The target is a DUF2089 domain-containing protein from Clostridium luticellarii, or possibly one domain of it: MGLVAADFEMSKFEYLTKDQLKFIEVFLKNRGNIKDVEKELGISYPTVRSKLDEVIAALGYNVSQSSKVDKKKIVDMLDRGEITADQAIKMMNE

The starting design is a 77-residue minibinder: SDDDADLSEDELEERFDFGLLYILGFTALQYREGLRRLRRRGASEEDERALREEFARMFSAGLSRLLADYVAARRAS

Predicted structure:
């Protein structure tokens, strides 16, 4: 059901921490320019990368090294026409 | 093949991850602000549900675009 899925997925956006929200705001303000994010937050590139991964994971999208294999498989299936874009999105959201 | 053809696998993955955060981050901030405004006005559960559905559609459309761009970049590399 679209309503149930929308409620479940969107609730994760409600519960981001204050620090995660600030990171997102800085990331968007700087248009994703990592050097400018580093400068504004006073942190290193590996720390920026770690915070990015944490936010994406908190929102239910896995970007870890082990999930790279799953993402590649999903994208390959999409490219071959075996699944739709909507199906690919659902498969990436666990 | 253009600039996309020069991207390594790691660069393609980074590009996708940053694009994903961009779409997720925009959605998160706008949805939370919209929800805050609805709740301040005492809006109904139906109004909150409509907001969630609107943002779910917007997010889905953005992610579909990101996936299409990623597939195209992979084919070019």

The site is mostly helical. Target residues F13, F23, I24, F27, L28, L52, V55, I56, L59 and Y61 form a hydrophobic surface for the binder's first helix, with charged residues such as E14, R49 and K71 around it. The binder's second helix runs from target D7 and M10 to V75, L78, D79 and I89. All structures and binding effects described here are computed, and none is measured.

## Design 1: L21→F

L21→F is predicted to strengthen binding. In the starting design, L21 on the binder's first helix sits among target F23, F27, L52, V55 and I56. Phenylalanine keeps these neighbors and also reaches I24, which suggests that the pocket has room that leucine leaves unfilled. Elsewhere, binder D10 gains a salt bridge to target K68, and binder F18 touches target Y45. This becomes the best design so far.

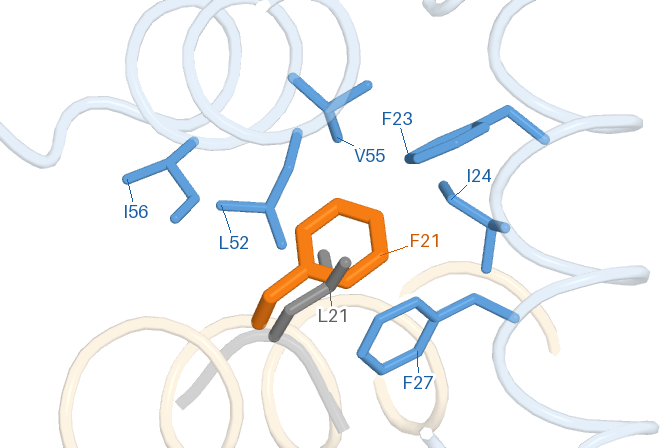
L21→F among target F23, I24, F27, L52, V55 and I56, with the old side chain in gray, the new one in orange and target residues in blue. Throughout, dashed lines are the polar contacts of just the one model drawn; the text goes by what most predictions agree on, which may be fewer bonds.

## Design 2: F59→L

On the second helix, F59→L is computed to be favorable. The phenylalanine rests against target Y61, whereas leucine turns to target F13, and binder L63 takes up contact with Y61. The smaller side chain may let this helix settle more comfortably against both aromatic residues. The mutation is carried forward with F21.

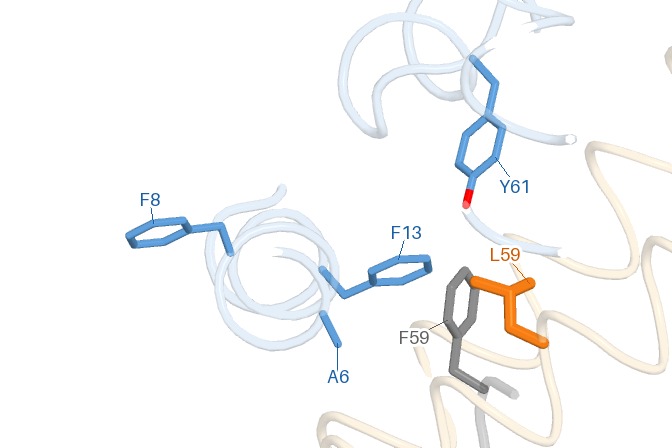
F59→L with target A6, F8, F13 and Y61.

## Design 3: L20→I

With L20→I, predicted binding is reduced. Binder L20, on the first helix, leans on target I56, but isoleucine finds no lasting partner. The two side chains have the same composition, yet isoleucine branches closer to the backbone and may be the wrong shape to reach I56. Binder R74 also comes near target K72, a potentially repulsive pairing. Leucine stays.

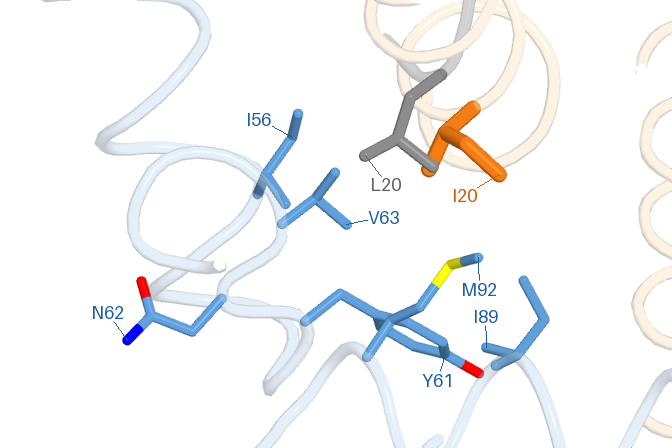
L20→I with target I56, Y61, N62, V63, I89 and M92.

## Design 4: F16→K/L24→M/T27→I

The combination F16→K/L24→M/T27→I is predicted to destabilize the complex severely, and the binder can no longer be placed reliably. In the best design so far, F16 lies against target K71 and M92, L24 nestles among F13, I56, L59 and Y61, and T27 touches F13. Lysine would bring a positive charge beside K71, while the other mutations would reshape the packing around F13. Their effects cannot be separated here, and none is kept.

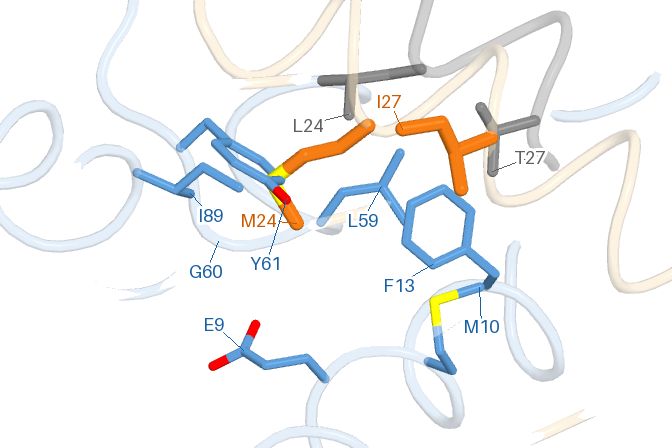
L24→M and T27→I, laid onto the earlier design's pose, with target E9, M10, F13, L59, G60, Y61 and I89.

## Design 5: E14→Q/F16→E/L20→F

Together, E14→Q/F16→E/L20→F are predicted to weaken binding. Glutamine at binder position 14 loses the hydrogen bond to target Y45. E16 forms a salt bridge with target K71 but gives up the ring's packing on K71 and M92, and binder E13 switches from K71 to K68. F20 meets target Y61 and V63 in place of I56, while binder F21 loses target I24 and binder Y22 loses target F27. The new contacts apparently fail to repay the lost ones, though no single mutation can be blamed. The set is dropped.

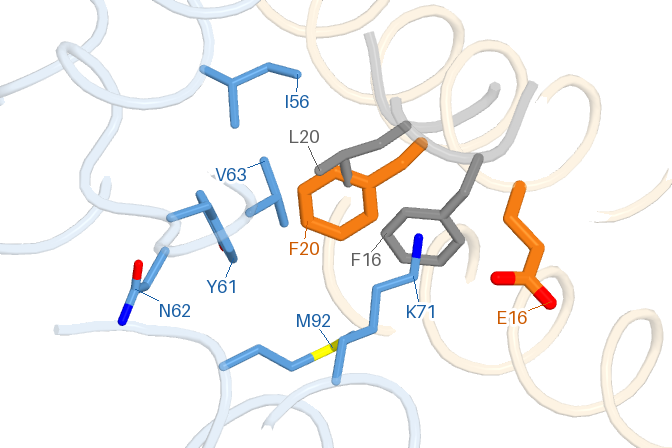
L20→F and F16→E with target I56, Y61, N62, V63, K71 and M92.

## Design 6: E13→I/F16→E/R32→Y

E13→I/F16→E/R32→Y is computed to be highly unfavorable, leaving the binding geometry uncertain. The first two mutations remove the binder's E13 salt bridge to target K71 and its F16 packing on K71 and M92. Farther along the helix, R32 normally donates hydrogen bonds to the backbone of target F13 and E14 and lies against L21. A rigid tyrosine is unlikely to reproduce that arrangement. Any of these losses could contribute, and the original residues remain.

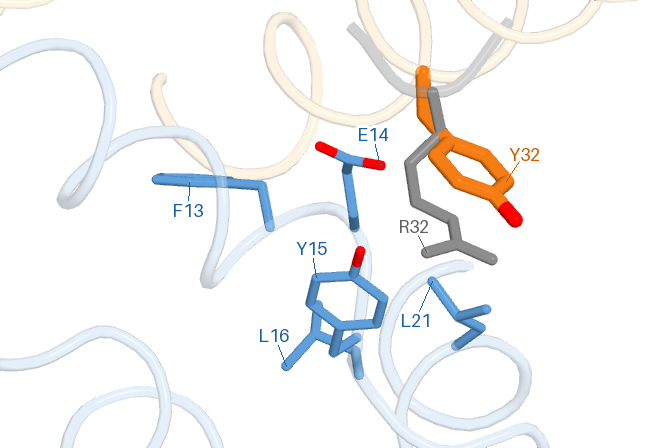
R32→Y, laid onto the earlier design's pose, with target F13, E14, Y15, L16 and L21.

## Design 7: L24→M

Made alone, L24→M is predicted to destabilize the complex. Methionine still touches target L59 and Y61 but lets go of F13 and I56. Leucine's forked end seems to span this pocket better than an unbranched, flexible chain, so L24 is retained. The predicted loss is smaller than in design 4, which suggests that the accompanying mutations added to the damage there.

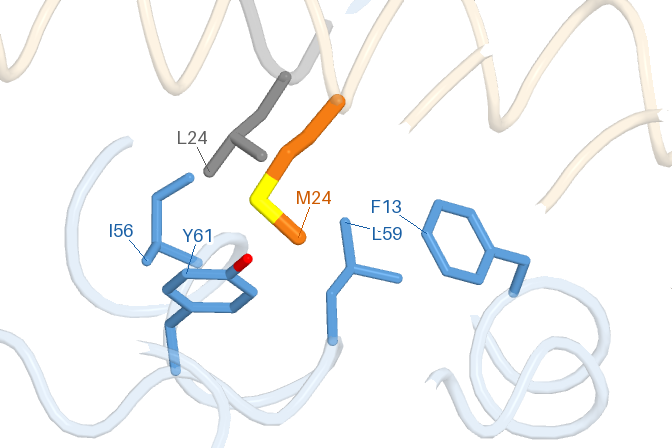
L24→M with target F13, I56, L59 and Y61.

## Design 8: F18→I/A28→V/S60→Q

Predicted binding is improved by F18→I/A28→V/S60→Q. On the first helix, I18 keeps contact with target I34 and exchanges L52 for F27. A28 touches only target F13, whereas valine also reaches L16, I24 and L59, plausibly filling a hydrophobic gap. On the second helix, S60 only grazes target D86, but the longer glutamine hydrogen-bonds to it and lies against I89. Binder R32 loses its contacts with target F13. The credit belongs to the three mutations as a group, and this is now the best design so far.

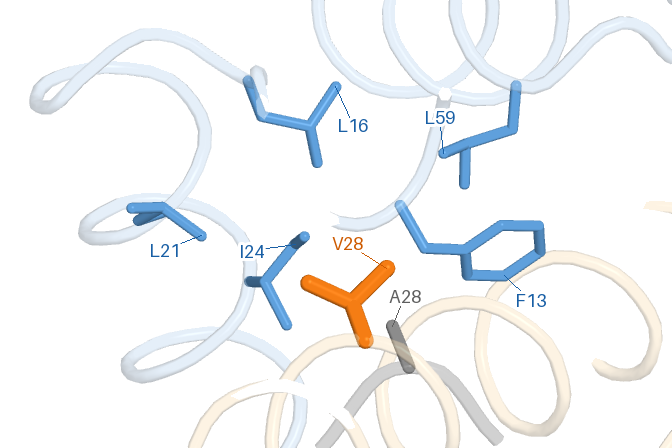
A28→V with target F13, L16, L21, I24 and L59.

## Design 9: E54→R

The charge reversal E54→R leaves predicted binding essentially unchanged. Neither side chain at this second-helix position makes sustained contact with the target, which probably explains the indifference. Binder R32 regains contact with target F13, without an evident benefit. The mutation is not adopted.

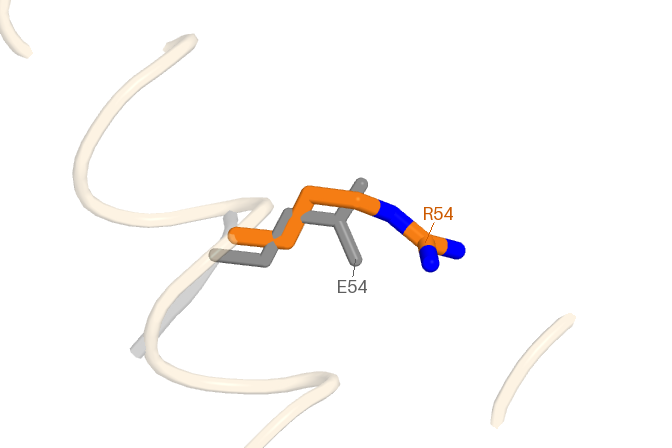
E54→R, with no target residue close enough to be drawn.

## Design 10: E9→L/E13→A/Y22→F

E9→L/E13→A/Y22→F is predicted to weaken binding sharply, and no dependable model of the complex emerges. In the best design so far, binder E9 pairs with target K72, and E13 pairs with K71 while resting on K68. Y22 lies against target F27, L28 and R31. The mutations strip acidic groups from beside a lysine-rich patch and remove the tyrosine's hydroxyl. The contacts do not show which loss matters most, and the set is discarded.

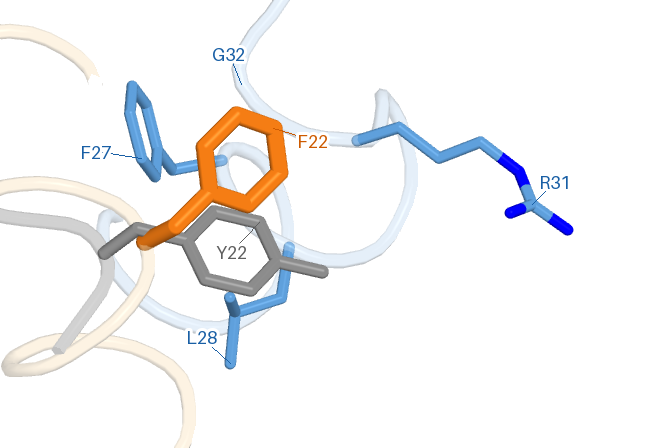
Y22→F with target F27, L28, R31 and G32.

## Design 11: E13→A

By itself, E13→A is computed to be roughly neutral. The salt bridge to target K71 disappears, although the binder's backbone at this position now hydrogen-bonds to that lysine. Binder E9 also loses its bridge to target K72, and binder F55 gains contact with target M10. These ion pairs thus appear dispensable, perhaps because water competes for them. The result in design 10 more likely involves E9→L, Y22→F or the combination. E13 stays.

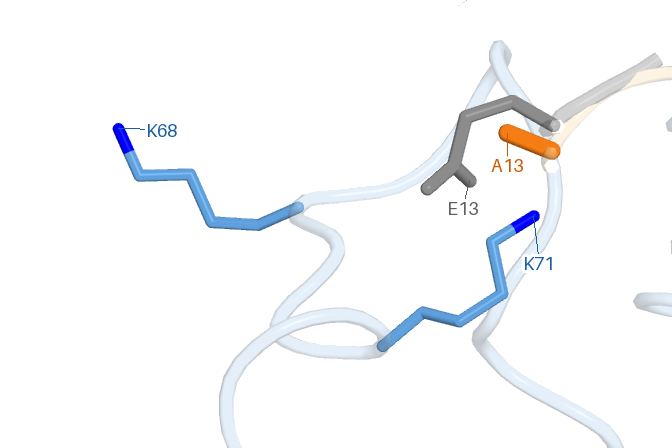
E13→A with target K68 and K71.

## Design 12: L59→P

L59→P is computed to be unfavorable. Proline loses the leucine's contact with target F13, and the disturbance extends to the binder's first helix: L24 parts from target F13 and I56, and Y22 from target F27. Proline lacks the backbone NH needed for helical hydrogen bonding, so a distorted second helix could account for these wider changes. L59 is kept.

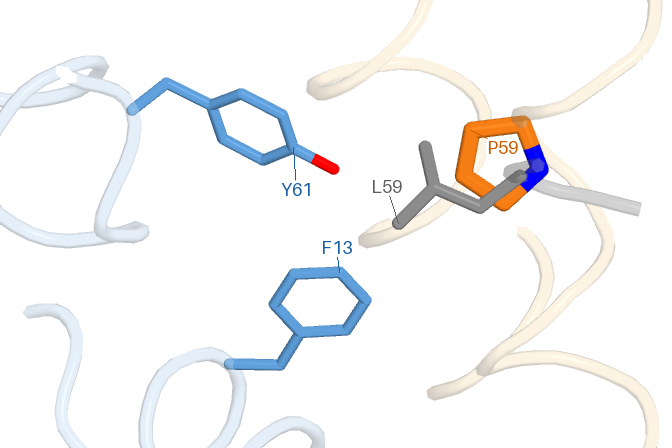
L59→P with target F13 and Y61.

## Design 13: L24→W/R32→T/R49→A

A large drop in predicted binding follows L24→W/R32→T/R49→A, and the binder's position becomes unclear. Tryptophan is probably too bulky for the space L24 occupies among target F13, I56, L59 and Y61. Threonine is likely too short to replace R32's hydrogen bond to the target E14 backbone or its contact with L21. Binder R49 has only a glancing contact with target D7, making the first two mutations the likelier causes, though neither is isolated. None is carried forward.

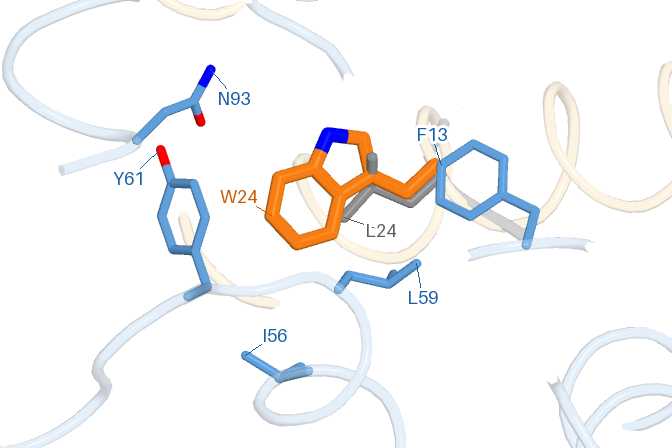
L24→W with target F13, I56, L59, Y61 and N93.

## Design 14: Y31→M

Y31→M is predicted to leave the stability of the complex about the same. Like tyrosine, methionine at this first-helix position rests on target M10 and F13, suggesting that nonpolar bulk matters more here than a ring or hydroxyl. Target E14 gains a salt bridge to binder R52 and loses its backbone hydrogen bond from binder R32. Tyrosine remains in place.

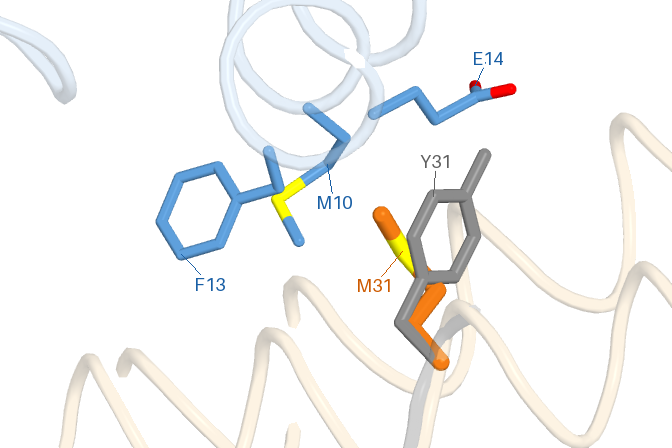
Y31→M with target M10, F13 and E14.

## Design 15: R49→F

After R49→F, predicted binding is much as before. Binder R49 merely brushes target D7, and phenylalanine makes no persistent contact, so the position appears peripheral. The salt bridge from binder E13 to target K71 lapses, again with no clear predicted cost. The mutation is not taken up.

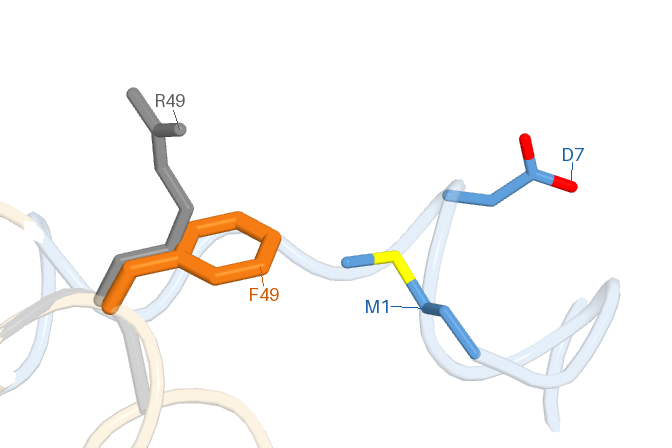
R49→F with target M1 and D7.

## Design 16: F21→D

F21→D is predicted to destabilize the complex greatly, with no credible bound arrangement remaining. Binder F21 fills the pocket lined by target F23, I24, F27, L52, V55 and I56. Aspartate would leave much of it empty and bury a charge with no partner, a likely reason why this position accepts leucine and phenylalanine but not a short acid. F21 is retained.

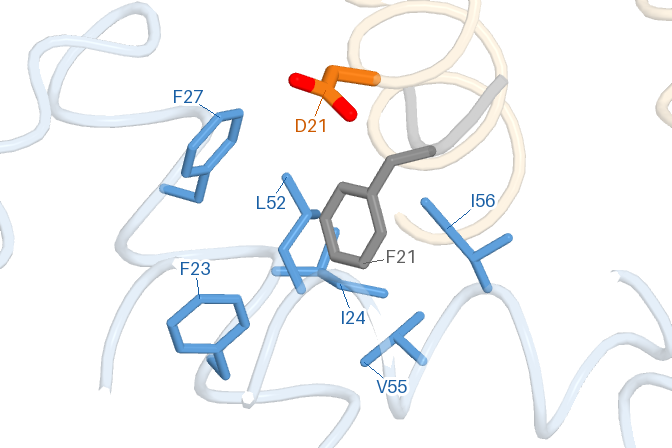
F21→D with target F23, I24, F27, L52, V55 and I56.

## The resulting design

The best design overall is design 8, which carries F18→I/L21→F/A28→V/F59→L/S60→Q. Its interface is modelled with confidence, and it is predicted to bind far better than the starting design.

Its sequence is: SDDDADLSEDELEERFDIGLFYILGFTVLQYREGLRRLRRRGASEEDERALREEFARMLQAGLSRLLADYVAARRAS

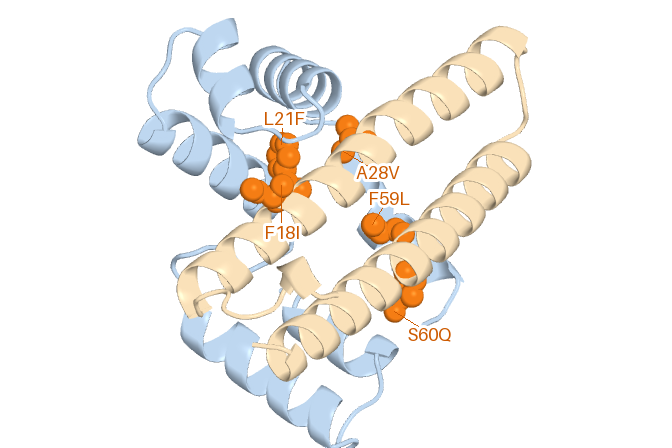
The whole final complex, with the target in pale blue, the binder in pale orange and side chains that differ from the start as orange spheres.

## What this target wants

The predictions favor a closely fitted hydrophobic face on the binder's first helix. Position 21 does best with phenylalanine in the pocket around target F23, F27 and L52. Leucine is preferred at 20, against target I56, and at 24, between target F13 and Y61. On the second helix, leucine at 59 fares better than phenylalanine or proline. I18, V28 and Q60 are favored as a set, combining compact nonpolar packing with a hydrogen bond to target D86.

Binder F16, Y22 and R32 are prudent to keep, although they were changed only alongside other residues. Position 31 accepts tyrosine or methionine, and 13, 49 and 54 tolerate the single substitutions tried. The predictions argue against a charge at 21, proline at 59, and replacing the leucines at 20 and 24 on the strength of similar hydrophobicity alone.